# Mutating a nanobody against a lactococcin 972 family bacteriocin

The target was a lactococcin 972 family bacteriocin from Streptomycetaceae, possibly a single domain of the full protein.

Target sequence: MAAASLAGISVVGISGTAHAGTTGSVSISVPGCIGHLNLAPNWAYGHLDSYTTTCWLTVFDRNDQTGKVSSQTISYGPGGSGDTGQFYHDSVVHAVAMAISNGSQSNDTAWYH

Starting nanobody, 121 residues: QVQLVESGGGLVQAGGSLRLSCAASGFTFRIISMRWYRQAPGKEREWVAAISWSDGSTYYADSVKGRFTISRDNAKNTVYLQMNSLKPEDTAVYYCNVLLWDQRRGVLEYWGQGTQVTVSA

Backbone model:
Amino acid sequence: MAAASLAGISVVGISGTAHAGTTGSVSISVPGCIGHLNLAPNWAYGHLDSYTTTCWLTVFDRNDQTGKVSSQTISYGPGGSGDTGQFYHDSVVHAVAMAISNGSQSNDTAWYH
Amino acid sequence: QVQLVESGGGLVQAGGSLRLSCAASGFTFRIISMRWYRQAPGKEREWVAAISWSDGSTYYADSVKGRFTISRDNAKNTVYLQMNSLKPEDTAVYYCNVLLWDQRRGVLEYWGQGTQVTVSA
Repeated sequence: MAAASLAGISVVGISGTAHAGTTGSVSISVPGCIGHLNLAPNWAYGHLDSYTTTCWLTVFDRNDQTGKVSSQTISYGPGGSGDTGQFYHDSVVHAVAMAISNGSQSNDTAWYH
Repeated sequence: QVQLVESGGGLVQAGGSLRLSCAASGFTFRIISMRWYRQAPGKEREWVAAISWSDGSTYYADSVKGRFTISRDNAKNTVYLQMNSLKPEDTAVYYCNVLLWDQRRGVLEYWGQGTQVTVSA
């Protein structure tokens, strides 16, 4: 079985005006699941598309002044989709990241300010 | 069973140095972050330092910046705290803390038992 772990990482666009947080969309996948981390200048959220299996997606927020991390996990079965809540981020203190899993394989993004 | 084992505490004179270690084991989860906290007698536990596991970024409380350095050994799931220029006010029990990621349960947090650091004048 060549069901390779497909780590599809793409950045649709990063719009950088001076001193704003990173903007754009970062996509990651595992077999049967695609996640999008959507970045606005000061907020972010994750979107999960579940195709052929149950998928989990977690968005993380890291406070770089305190080291505190908060998160939200969402999950959908085959054919489902949805968004996390919004997370604050900026170019200085709050970074965001995302992880996705199909139960046996996982993938994650870098951290974005 | 997730276990965090701190070591390296002890008695030291002001101006001296200590290096704390914390080894995390007993899990297959990914590590998000490892952190150091401390608690002096009669005070609330306070955050000291953190390191992000994926990119190695480090963060410090203002009271320790320039004196303490957090570092990691990813292969050993171990975090270190190099404490230099120690002051009596650094006297506390130092706790290791780990954040783990589990795809079903999300973020899991575990604490060590602590190691005593005593800084004499």

The site lay mostly on the target's strands, which supplied aromatic and aliphatic residues such as W56, F60 and V69 alongside polar ones such as T58, R62, S106 and D108. Loops added D64, Q65, T66 and W111. Numbering runs sequentially along each chain, without an antibody numbering scheme.

All structures here were modeled, and every verdict on binding is a prediction drawn from those models, not a measurement. A script chose the mutations, all in the nanobody. Each variant was built on and compared with the parent, meaning the leading design at that point.

## I32F

Swapping isoleucine for phenylalanine in CDR1 gave a variant predicted to bind worse. I32 had rested against the target's F60. Although an aromatic ring might seem a natural partner there, the variant could not be docked with confidence, perhaps because the ring needed more room.

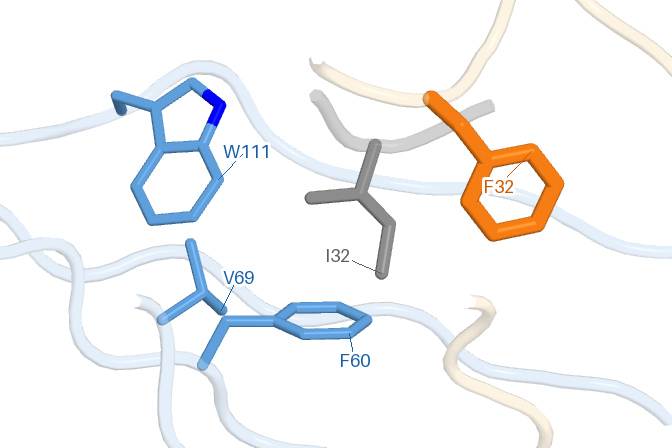
I32F laid onto the parent's pose near target F60, V69 and W111, with the old side chain gray, the new one orange and target residues blue. Here and below, any dashes link polar atoms that lie close in one sampled model; the text goes by what most predictions agree on, which may be fewer bonds.

## I32V

Valine at the same position was also predicted to bind worse. It keeps isoleucine's branching but is one carbon shorter, and may not have reached the target's F60 as well. With the pose again uncertain, that remained an inference.

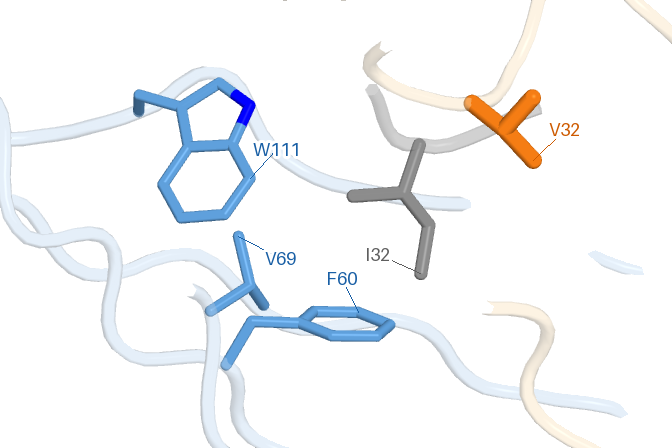
I32V overlaid on the parent's pose, with target F60, V69 and W111.

## D55L

The CDR2 mutation D55L was predicted to bind worse than the parent. D55 had only grazed the target's R62 and W111, and the leucine variant found no reliable placement. Such light contact explained little, though removing a negative charge near an arginine could have been costly.

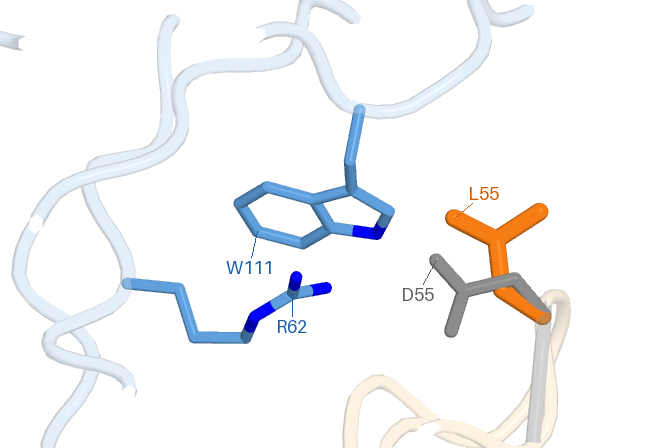
D55L set onto the parent's pose beside target R62 and W111.

## Q103P

With proline replacing glutamine in CDR3, the nanobody was predicted to bind better. Both residues lay against the target's S101, so the contacts did not explain the gain. Proline restricts the backbone and may have steadied the loop in a useful shape. This variant became the parent.

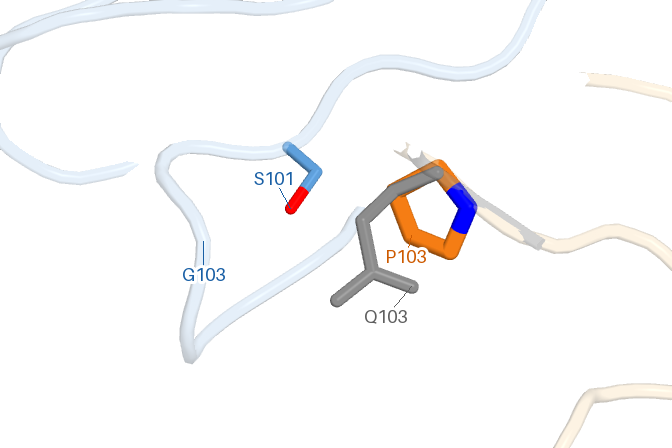
Q103P with target S101 and G103.

## I32S

Serine at position 32 was predicted to bind far worse. In the new parent, I32 touched both F60 and W111 of the target. A small polar side chain offers little to those aromatic rings, which may be why the model gave no dependable pose.

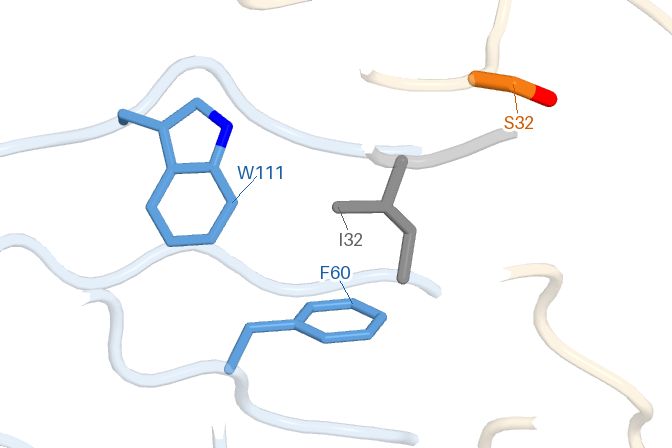
I32S near target F60 and W111.

## I32W

The tryptophan variant, I32W, was predicted to bind far worse too. No trustworthy arrangement replaced isoleucine's contacts with the target's F60 and W111. Since both larger and smaller residues had lost ground, the position seemed to need a particular shape as well as hydrophobic character.

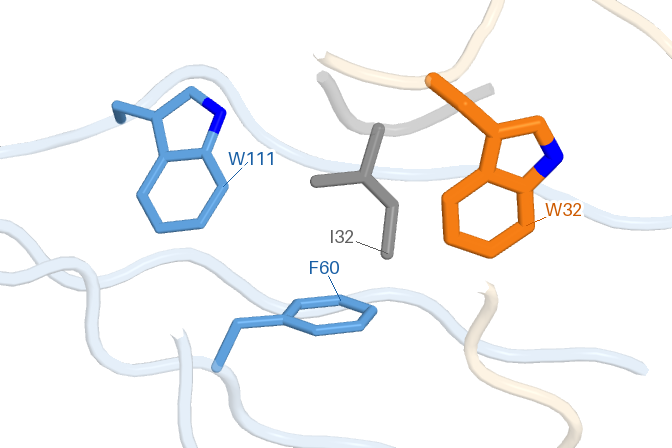
I32W laid onto the parent's pose, with target F60 and W111.

## R30K and R104K

Changing arginine to lysine in both CDR1 and CDR3 produced a design predicted to bind better. R30 had hydrogen-bonded to the target's S106 and lain against its D108, forming a salt bridge. K30 kept only the salt bridge, while K104 leaned on the target's W56 just as R104 had.

Lysine preserves a positive charge suited to an aspartate or an aromatic face, but no new contact accounted for the gain, and neither mutation could be credited alone. Both were carried forward.

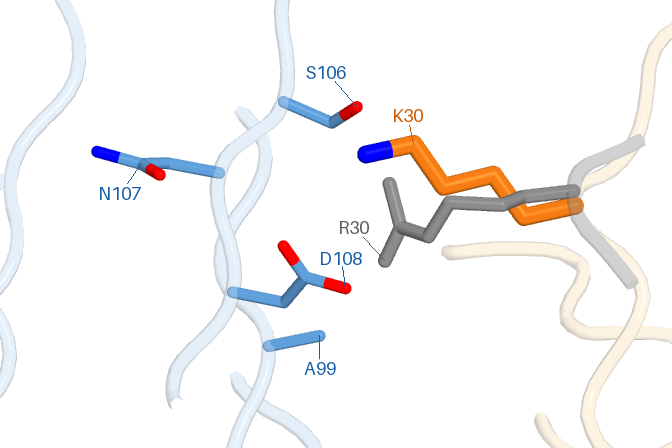
R30K with target A99, S106, N107 and D108.

## I32E and D55W

Together, I32E and D55W were predicted to bind far worse. In this parent, I32 sat against the target's F60 and V69, and D55 formed a salt bridge with its R62. The variant, whose pose was unresolved, put a charge by a hydrophobic patch and removed the arginine's acidic partner. Either change could have hurt.

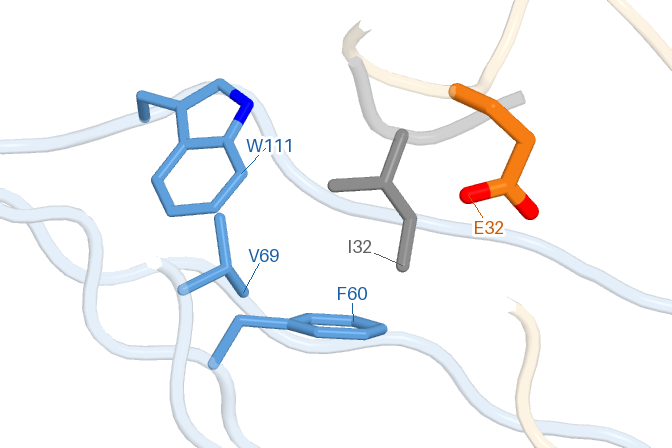
I32E overlaid on the parent's pose near target F60, V69 and W111.

## R35Y

Tyrosine in place of R35, in CDR1, was predicted to bind far better. The arginine had hydrogen-bonded to the backbone of the target's G67. Tyrosine kept that bond and also settled against G67 and K68. Glycine leaves the backbone exposed for a flat ring to cover, and removing a positive charge near the target's K68 may have helped too.

Nearby, the nanobody's Y59 gained contact with target T66 and G67 but stopped packing against R62, and its framework residue W47 lost touch with target Q65. The variant became the new parent.

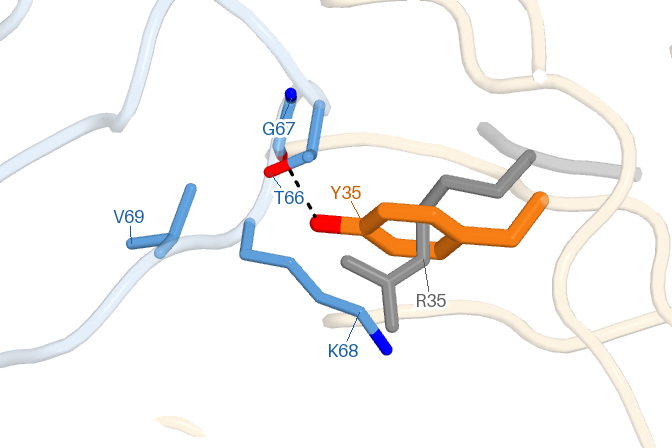
R35Y with target T66, G67, K68 and V69.

## D55V

D55V was predicted to bind far worse. The salt bridge to the target's R62 disappeared, and valine made no lasting contact in its place. The nanobody's S52 also lost its hydrogen bond and packing with R62, suggesting that the aspartate helped hold a small polar network together.

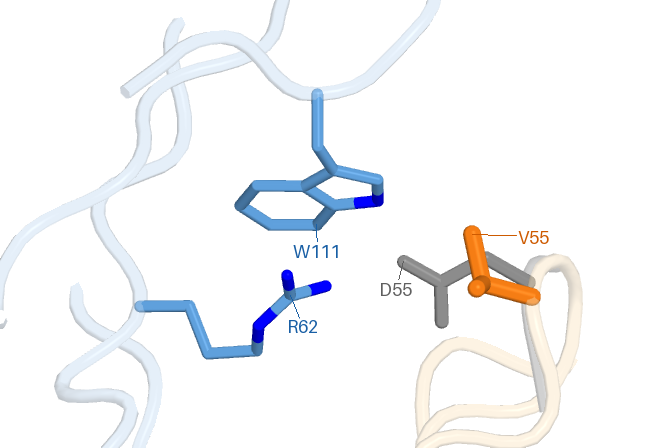
D55V beside target R62 and W111.

## Y59F

Removing the hydroxyl from Y59 in CDR2 left the nanobody predicted to bind about as well as before. Tyrosine had hydrogen-bonded to the target's R62 and D64 and lain along its loop from D64 to G67. Phenylalanine gave up those bonds and the Q65 contact, but touched R62, D64, T66 and G67. The ring therefore seemed more important than the hydroxyl. The parent kept its tyrosine.

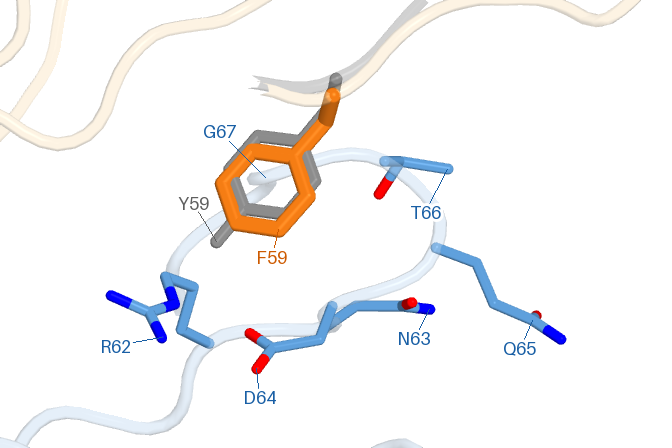
Y59F along the target stretch from R62 to G67.

## S54I

Isoleucine at CDR2 position 54 was predicted to bind far worse. Serine had hydrogen-bonded to the target's W111, whereas isoleucine, which has no polar group, only brushed W111 and D108. The nanobody's I32 also lost contact with target V69, and its S52 no longer packed against target R62.

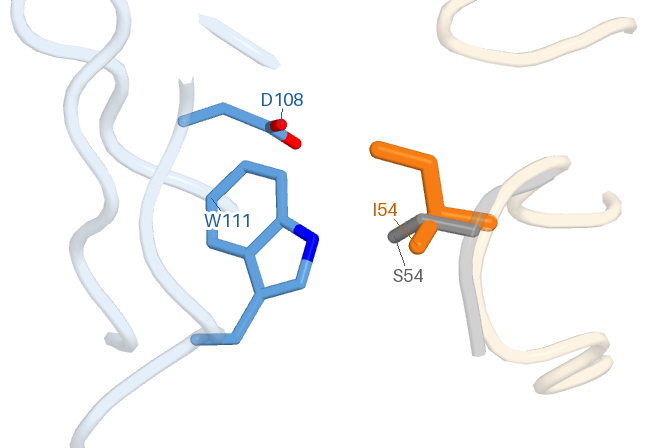
S54I with target D108 and W111.

## S33G

The CDR1 variant S33G was predicted to bind worse. Serine had made only glancing contact with the target's G67 and V69, and glycine held none. Packing was also lost between nanobody S52 and target R62, and between nanobody W101 and target I100. The serine may have helped to position the surrounding loops.

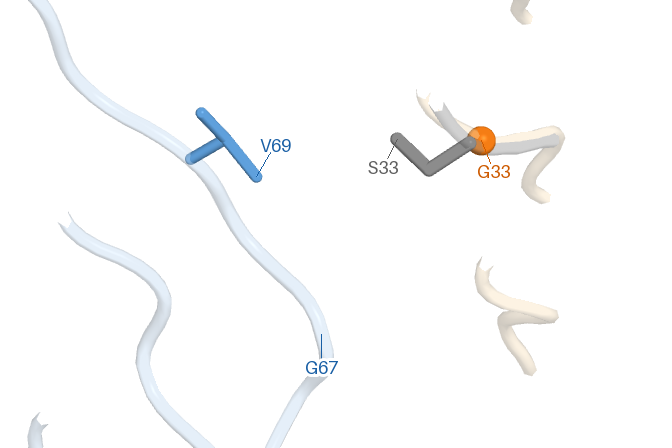
S33G near target G67 and V69.

## S54V

With valine at position 54, the nanobody was predicted to bind worse, a smaller setback than with isoleucine. The hydrogen bond to the target's W111 vanished with nothing stable replacing it, and nanobody S52 and W101 lost packing against target R62 and I100, respectively. Both substitutions suggested that a small polar side chain suited this spot.

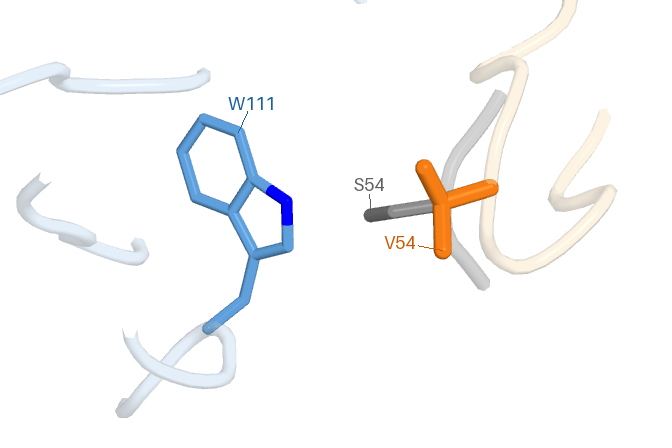
S54V beside target W111.

## Y59L

Y59L was predicted to bind far worse. Of tyrosine's contacts along the target loop, leucine kept only packing against D64. The nanobody's W47 regained target Q65, but its I32, S52 and S54 lost interactions with target V69, R62 and W111, respectively. Given that phenylalanine had been tolerated, the missing flat ring was the likely cause.

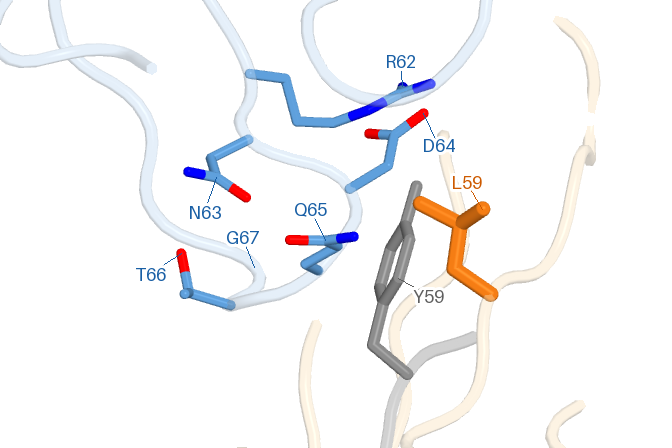
Y59L along target residues R62 to G67.

## D55L and Y59T

Pairing D55L with Y59T gave a variant predicted to bind far worse. L55 made no persistent contact where aspartate had bridged to the target's R62, and the nanobody's S52 lost its hydrogen bond to that arginine. T59 reached only D64 of the target loop. Both losses echoed earlier variants, but their shares could not be separated.

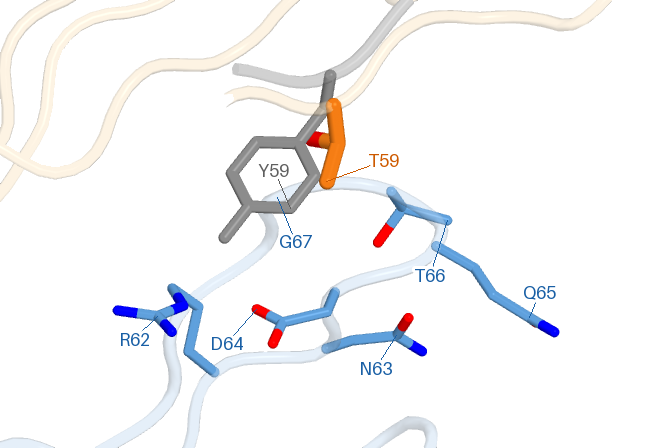
Y59T with the target segment from R62 to G67.

## S33A and L99F

S33A in CDR1, combined with L99F in CDR3, was predicted to bind far worse. Alanine lost serine's faint contacts with the target's G67 and V69. Phenylalanine kept leucine's contact with target V69 and added K68, while the nanobody's W101 came away from target I100. That last loss had also followed S33G, so the larger ring could not be singled out.

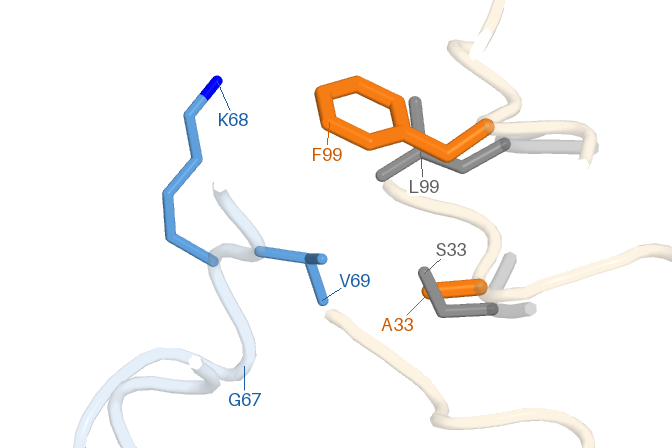
L99F and S33A with target G67, K68 and V69.

## K104Y

A tyrosine at CDR3 position 104 was predicted to bind far worse. Like lysine, it lay against the target's W56, and it added both packing and a backbone hydrogen bond with the target's G103. The contacts did not explain the drop. Arginine and lysine shared a flexible, positively charged side chain, and losing it may have mattered.

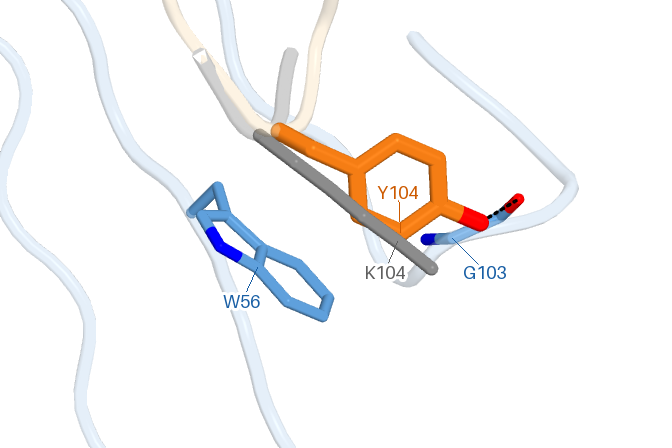
K104Y with target W56 and G103.

## The resulting design

The best design was the parent established by R35Y, which also carried Q103P, R30K and R104K. It was predicted to bind far better than the starting nanobody, and its interface was modeled with confidence.

Final sequence: QVQLVESGGGLVQAGGSLRLSCAASGFTFKIISMYWYRQAPGKEREWVAAISWSDGSTYYADSVKGRFTISRDNAKNTVYLQMNSLKPEDTAVYYCNVLLWDPKRGVLEYWGQGTQVTVSA

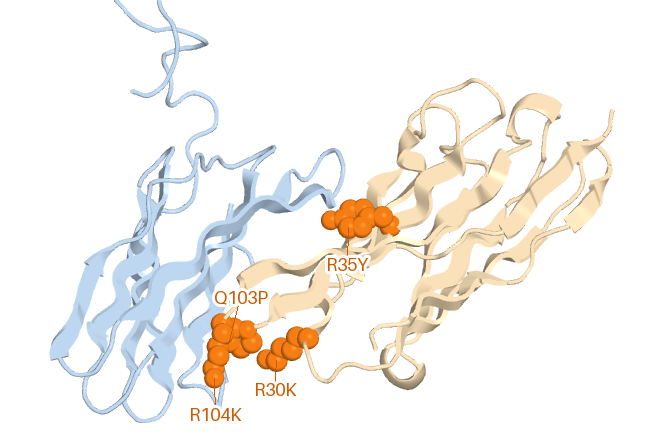
The whole final complex, with the target pale blue, the nanobody pale orange and side chains that differ from the start as orange spheres.

## What this target wants from a binder

The predictions favored aromatic rings along the target's D64 to K68 stretch. Tyrosine at nanobody position 35 gave the largest single gain, covering target G67 and K68 while keeping a backbone hydrogen bond. At position 59, tyrosine or phenylalanine served, but leucine did not.

Around the target's F60, they favored isoleucine at nanobody position 32 over every replacement tried. The nanobody's W101 hydrogen-bonded to target T58 and spanned F60, A99, I100 and S106, while its V107 and L99 covered target F60 and V69. None of those three was mutated alone, so their importance was inferred from contacts.

At the target's R62 and W111, the models preferred small polar partners: aspartate at nanobody position 55 and serine at 54, supported by S52. They also favored serine at 33, proline at 103, and the pair of lysines at 30 and 104 facing target D108 and W56.

The changes to avoid, by these predictions, were resizing I32, making 54 or 55 hydrophobic, removing the ring at 59, stripping the side chain from 33 and putting tyrosine at 104, where extra contacts came with weaker predicted binding.